Student: The target is an Arm DNA-binding domain-containing protein from Gammaproteobacteria, possibly just one domain of it: MNSSQIKALVRAGEDVRKSVGDGLYFRIEQGTASWFVRYTYAGKRKAITLPEGYPNCSLADAKIFLQ

The starting design is an 87-residue minibinder: MREKMVKYFEKLLRKLDRMLEENGAPKELVSIRRYQGRMLRRAKEGKVSLKKIMKYLKFLRPILGIDDEEFRILEKKYERRRRRAAQ

Structure prediction before any mutation:
């Protein structure tokens, strides 16, 4: 998934949840766009929302967060 | 205020290090730890706002599964400071 695809999802405005890769996900819920990370810890599947959402946190910013 | 928040941030990252040592270290959490370590360094240099530090502390709490009195006291002091500055 790339920046153009993210912009297209935002433009469409529908609720969505898409994998970006490396455990990073993009989500739109009721007009709010955010990033979350899924991981497994101690045998349990977890998810955590990043401190900043889109567009303040761009795709590139979110990837750096996970580098 | 800053000094207390930075010390607590350090404490949370030490807790995260112990968590990763105890039960394995998924690469996503390793990356998060690395990013937060860079932000802690910048915060010590005065390059991260108090608002942003508080966002990082709140972000780390659910990862660590903690709800301690020290954070509650720190958050209350931060919020009172915010309200006074807004007057």
């Amino acid at each position: 998934m790339n920046s153009s695809q993210i912009k297209a999802l935002v433009r469409a405005g529908e609720d969505v949840r898409k994998s970006v890769g490396d455990g990073l996900y993009f989500r739109i819920e009721q007009g709010t766009a955010s990033w979350f990370v899924r991981y497994t810890y101690a045998g349990k599947r977890k998810a955590i929302t990043l401190p900043e959402g889109y567009p303040n946190c761009s795709l590139a910013d979110a990837k750096i967060f996970l580098q | 205020m800053r000094e207390k928040m930075v010390k607590y941030f350090e404490k949370l990252l030490r807790k995260l290090d112990r968590m990763l040592e105890e039960n394995g270290a998924p690469k996503e959490l390793v990356s998060i730890r690395r990013y937060q370590g860079r932000m802690l360094r910048r915060a010590k240099e005065g390059k991260v706002s108090l608002k942003k530090i508080m966002k990082y502390l709140k972000f780390l709490r659910p990862i660590l599964g903690i709800d301690d009195e020290e954070f509650r006291i720190l958050e209350k002091k931060y919020e009172r400071r915010r309200r006074r500055a807004a007057q």

Where do they meet?

Tutor: The binder's first helix and the following loop lie against target Tyr39, Tyr41 and Ala42. Its second helix reaches target Asp22, Val37, Tyr39 and the stretch from Ile64 to Gln67, while its third covers target Ile48 through Glu52. Every structure and binding effect here is computed, not measured. Each trial mutates the incumbent, the best design so far.

Student: Is the Pro62→Ala variant predicted to bind less or more avidly than the starting design?

Tutor: Far more avidly. Pro62, in the binder's third helix, rests against target Ile48, whereas alanine only grazes it, so the contacts don't explain the gain. Proline lacks a backbone NH and disrupts helices, and alanine may let this one sit better. The variant becomes the incumbent.

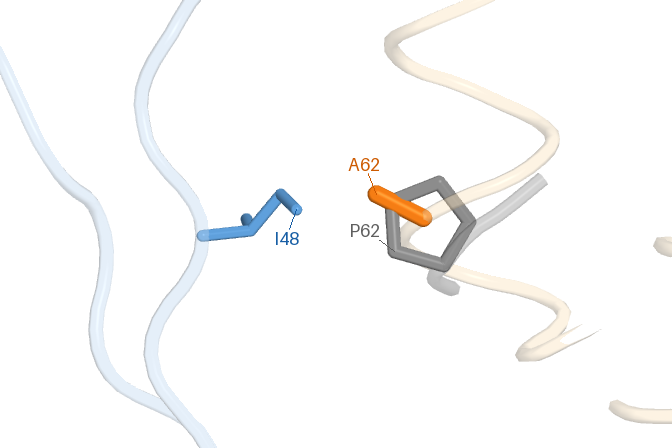
Pro62→Ala beside target Ile48, with the old side chain gray, the new one orange and target residues blue. Here and below, any dashes link polar atoms that lie close in one sampled model; the text counts only contacts that most of the models share.

Student: Evaluate Glu28→Gln: better binder, worse binder, or equivalent?

Tutor: A better binder, by prediction. In the second helix, glutamine keeps glutamate's contacts with target Val37 and Tyr39 and adds a hydrogen bond to the backbone of target Asp22. Binder Lys27 also regains a salt bridge to Asp22 that the Ala62 design lacks. A neutral amide that can donate a hydrogen bond probably suits this acidic neighbor better than another carboxylate. The incumbent now carries Ala62 and Gln28.

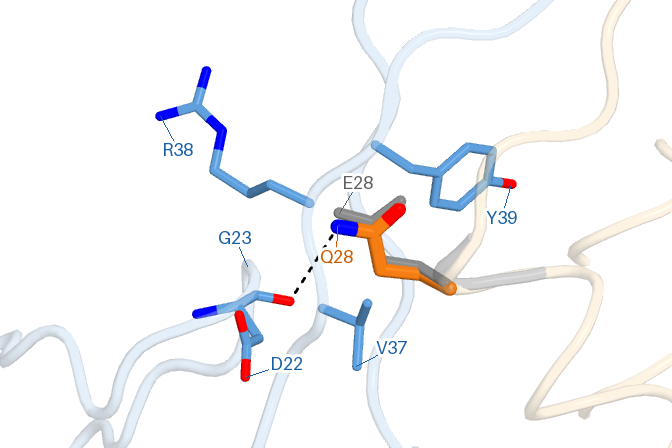
Glu28→Gln with target Asp22, Val37 and Tyr39.

Student: Does Asn23→Ile damage binding?

Tutor: It does; predicted binding suffers badly. Asn23, in the loop after the first helix, hydrogen-bonds to target Tyr41 and nestles against it and Ala42. Isoleucine has no polar group to make that bond, and it keeps no lasting contact with the target.

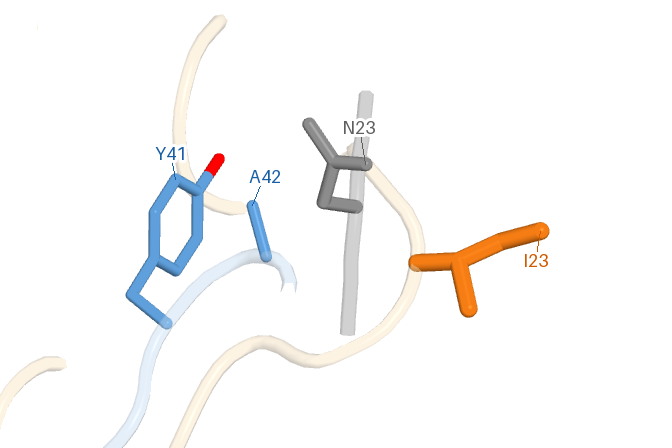
Asn23→Ile with target Tyr41 and Ala42.

Student: Would Gln28→Asn bind any differently from the incumbent?

Tutor: Yes, much more weakly in the model. Asparagine still touches target Val37 and bonds to the Asp22 backbone, even adding a bond to the Arg38 backbone. But it loses Tyr39, and binder Lys27 loses its salt bridge. Being one carbon shorter, it may be unable to span the site as glutamine does.

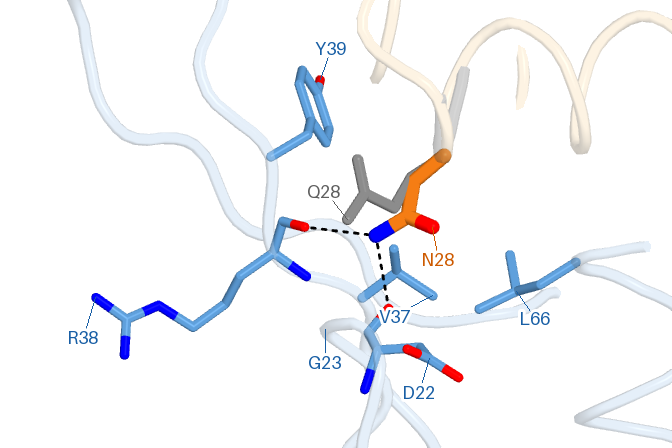
Gln28→Asn with target Asp22, Val37, Arg38 and Tyr39.

Student: Any binding benefit from Gln28→Arg?

Tutor: None. It's a large predicted liability. Arginine keeps glutamine's contacts and forms a salt bridge with target Asp22, as binder Lys27 gives up its own. Binder Pro26 also picks up target Tyr41. Those contacts don't account for the drop, though the long, charged side chain may fit poorly. Gln28 stays.

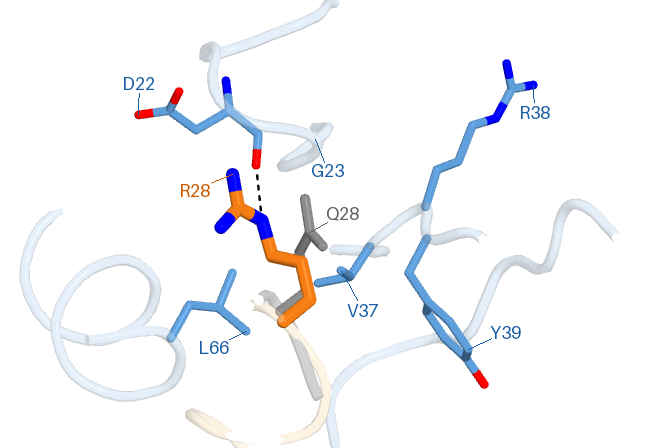
Gln28→Arg with target Asp22, Val37 and Tyr39.

Student: Is the Lys27→Arg variant going to bind worse?

Tutor: No, it's expected to bind about equally. At this second-helix position, the salt bridge to target Asp22 disappears and arginine merely brushes target Leu66. The bridge therefore looks dispensable, and its loss is unlikely to be the whole explanation for Asn28 or Arg28. The incumbent keeps Lys27.

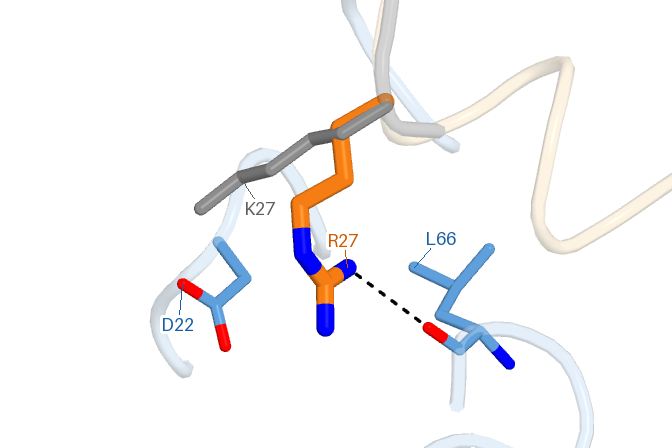
Lys27→Arg with target Asp22 and Leu66.

Student: Does the Pro26→Met variant bind less or more avidly?

Tutor: Far less avidly, the prediction says. Pro26 lies in the loop just before the second helix, against target Tyr39; methionine goes to Thr40 and Tyr41 instead. Binder Met19 loses its backbone hydrogen bond to target Tyr41, binder Gln28 leaves Tyr39, and binder Ser31 loses a bond to the target's Gln67 backbone. Such scattered losses suggest that the rigid proline positions its neighbors.

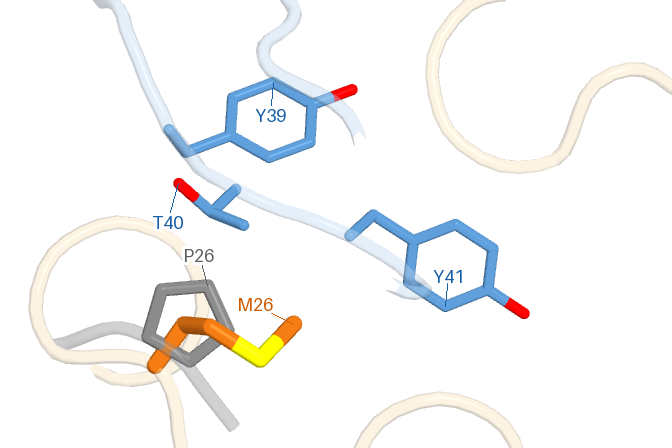
Pro26→Met with target Tyr39, Thr40 and Tyr41.

Student: How does Glu22→Ala rate: better, worse, or equivalent?

Tutor: Equivalent in computed binding. This residue of the binder's first helix only skims target Tyr41, whether it is glutamate or alanine, so its charge seems to contribute little. The mutation isn't carried forward.

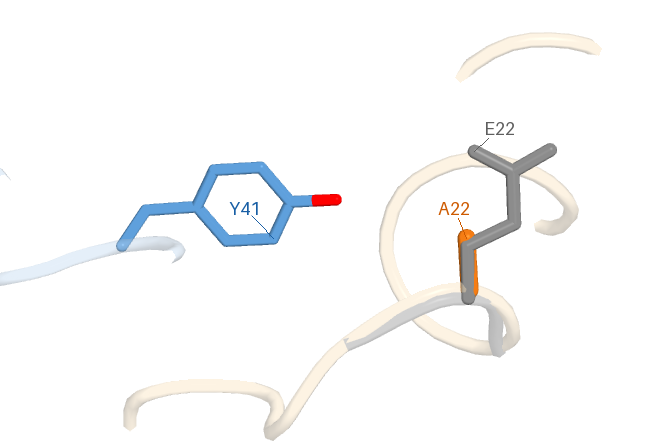
Glu22→Ala beside target Tyr41.

Student: Assess whether Lys55→Ala harms binding.

Tutor: It doesn't; predicted binding is stable. Lys55, in the third helix, lies along target Glu52 and forms a salt bridge with it. Alanine gives that up and has only glancing contact with target Pro51. Exposed charge pairs often gain little over being solvated, which may apply here. Lys55 remains.

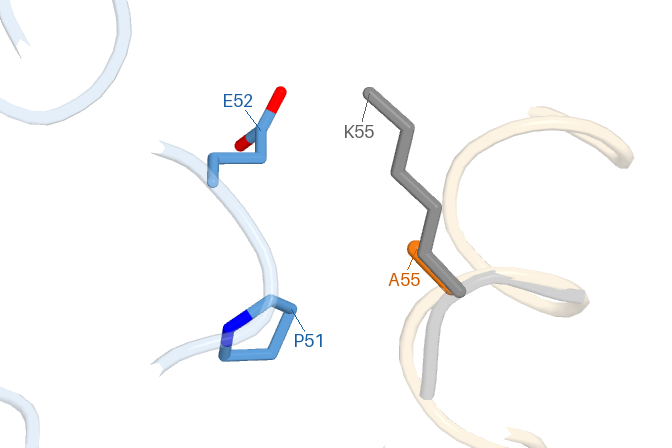
Lys55→Ala with target Pro51 and Glu52.

Student: Would Leu29→Gln change how the binder binds?

Tutor: Yes, it's predicted to bind far more weakly. Leu29, in the second helix, presses against target Tyr39. With glutamine, the binder can't be placed reliably, so there are no new contacts to interpret. The likely reason is that a polar amide is a poor substitute for a hydrocarbon against this aromatic ring.

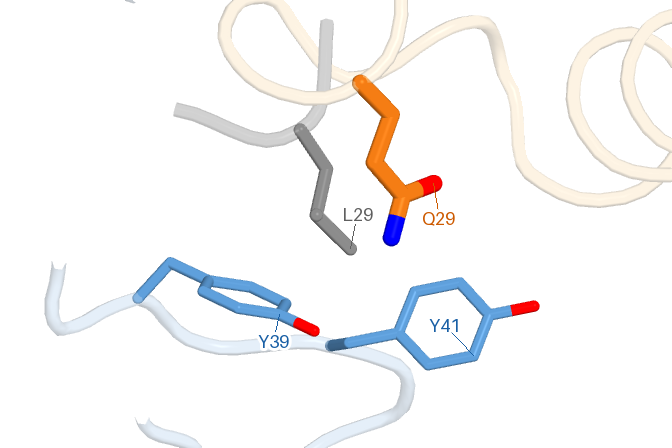
Leu29→Gln with target Tyr39 and Tyr41.

Student: Is there any gain from Lys55→Ile?

Tutor: None. It's a predicted liability. Isoleucine leaves target Glu52 and settles against Pro51, while binder Lys52 takes up a salt bridge to Glu52. Alanine loses Lys55's bridge harmlessly, so that loss hardly explains this result. Isoleucine's branching close to the backbone may be awkward in this helix.

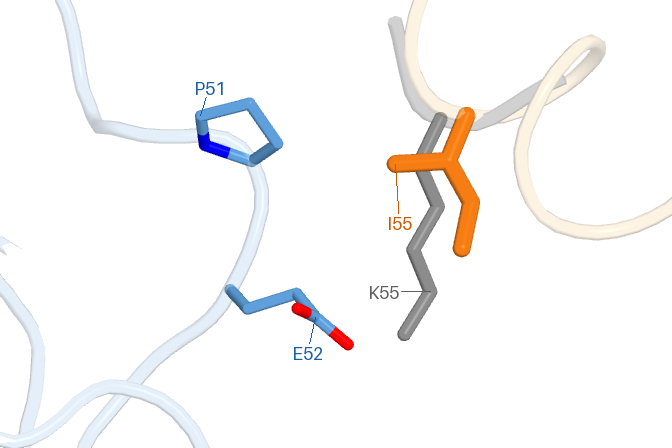
Lys55→Ile with target Pro51 and Glu52.

Student: Will the Asn23→Met variant bind worse?

Tutor: Yes, far worse in the prediction. Unlike isoleucine, methionine keeps the contacts with target Tyr41 and Ala42, but it too lacks the hydrogen bond to Tyr41. That shared loss suggests the bond matters, although asparagine may also help shape the loop.

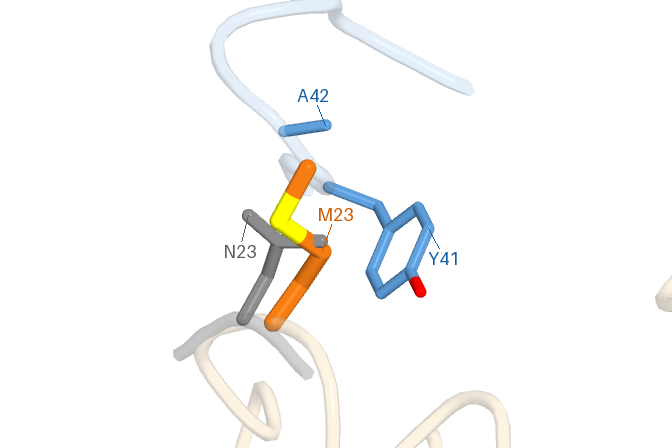
Asn23→Met with target Tyr41 and Ala42.

Student: Can you tell me whether Lys55→Leu binds less or more avidly?

Tutor: About equally avidly, as modelled. Leucine stays against target Glu52 without a salt bridge. It is as hydrophobic as isoleucine but branches farther out, which supports shape as isoleucine's problem. The incumbent is unchanged.

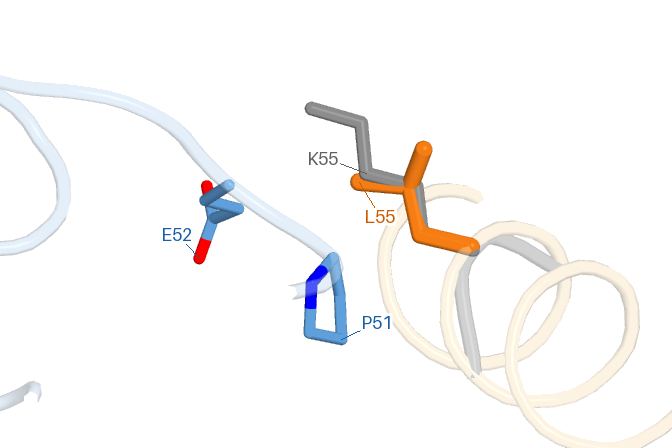
Lys55→Leu with target Pro51 and Glu52.

Student: Evaluate Lys55→Arg against the incumbent.

Tutor: An equivalent binder, by prediction. Arginine preserves both the close contact and the salt bridge with target Glu52. Since alanine and leucine do about as well, positive charge appears optional here, and Lys55 stays.

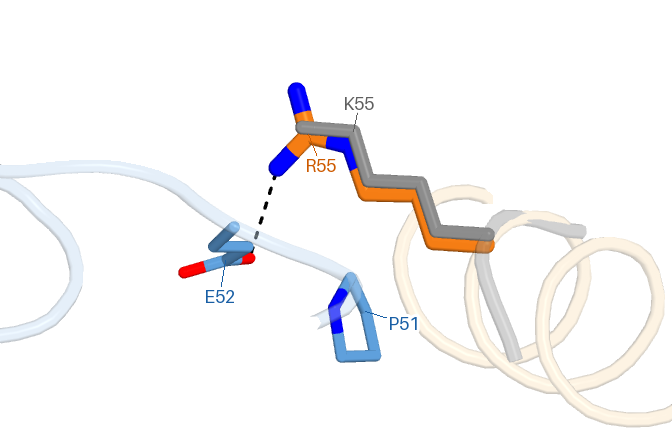
Lys55→Arg with target Pro51 and Glu52.

Student: Does Lys52→Arg hurt binding?

Tutor: It doesn't; computed binding holds steady. Binder Lys52, in the third helix, hardly reaches target Glu52, whereas arginine lies against it and forms a salt bridge. Again, pairing with this glutamate seems to earn little, and the mutation isn't kept.

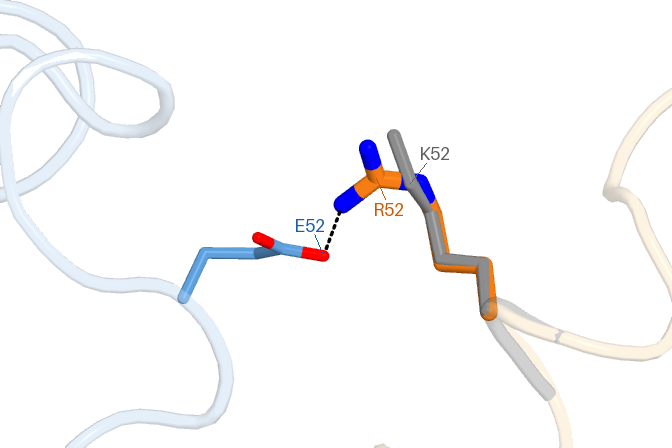
Lys52→Arg beside target Glu52.

Student: Would Ile63→His make a difference to binding?

Tutor: Yes, it's expected to be much weaker. Ile63, in the third helix, makes a hydrophobic contact with target Ile48. The histidine variant has no dependable bound arrangement, so I can only infer that a flat, polar ring suits this aliphatic patch poorly.

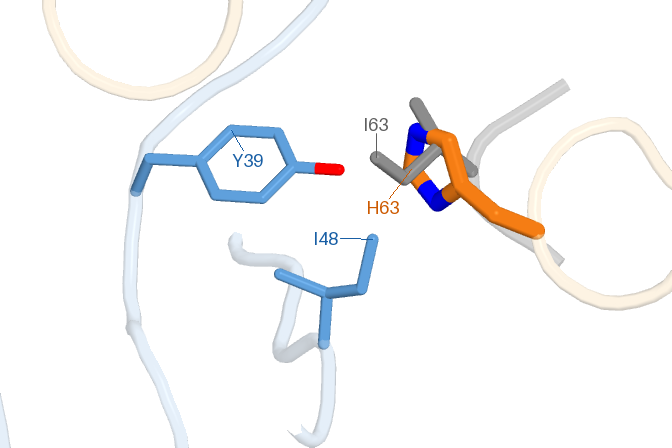
Ile63→His with target Tyr39 and Ile48.

Student: Any benefit from Tyr56→Thr?

Tutor: No predicted benefit, and no harm. The third helix's Tyr56 leans on target Pro51, while the smaller threonine makes no persistent contact. Aromatic rings often pair well with proline, but this pairing appears expendable. The incumbent retains Tyr56.

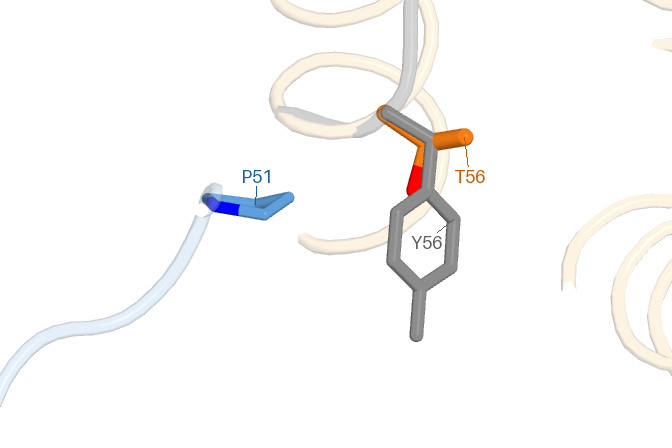
Tyr56→Thr beside target Pro51.

Student: Is Leu29→Lys going to bind worse?

Tutor: Yes, far worse by prediction. In place of leucine's snug contact with target Tyr39, the position of the whole binder becomes uncertain, as with glutamine. Both polar replacements fare badly, which suggests that this spot needs a hydrophobic side chain.

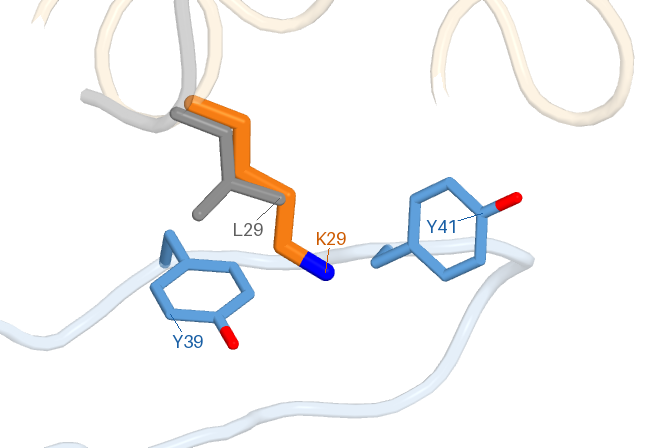
Leu29→Lys with target Tyr39 and Tyr41, the variant laid onto the earlier design's pose.

Student: Which design is best overall?

Tutor: The one carrying Pro62→Ala and Glu28→Gln. It is predicted to bind far better than the start, and its interface is modelled with confidence.

Its sequence is: MREKMVKYFEKLLRKLDRMLEENGAPKQLVSIRRYQGRMLRRAKEGKVSLKKIMKYLKFLRAILGIDDEEFRILEKKYERRRRRAAQ

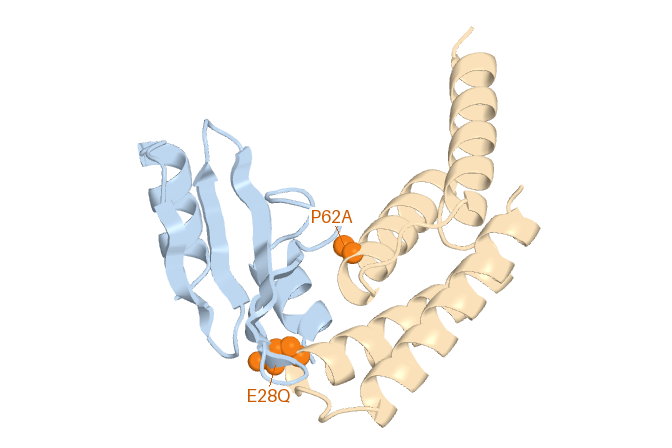
The final complex, with the target pale blue, the binder pale orange and the side chains that differ from the start as orange spheres.

Student: So what does this target want from a binder?

Tutor: The predictions favor hydrophobic side chains at binder positions 29 and 63, with leucine against target Tyr39 and isoleucine against target Ile48. They favor Asn23 for its hydrogen bond to target Tyr41, a rigid Pro26 beside Tyr39, and alanine over proline at 62. At 28 they prefer glutamine, which is neutral and long enough to join the target's Asp22 backbone to Val37 and Tyr39.

Binder Met19, Ser31, Ile32, Arg34, Tyr35 and Phe59 also line the interface, with Phe59 spanning target Ile48 through Pro51 and Phe65, but their importance is untested. Binder positions 22, 27, 52 and 56 each tolerate the replacement tried, and 55 accepts alanine, leucine or arginine.

The predictions argue against polar residues at 29 or 63, hydrophobic ones at 23, methionine at 26, asparagine or arginine at 28, and isoleucine at 55. They favor preserving the close fit around target Tyr39, Tyr41 and Ile48 over adding salt bridges to Asp22 or Glu52.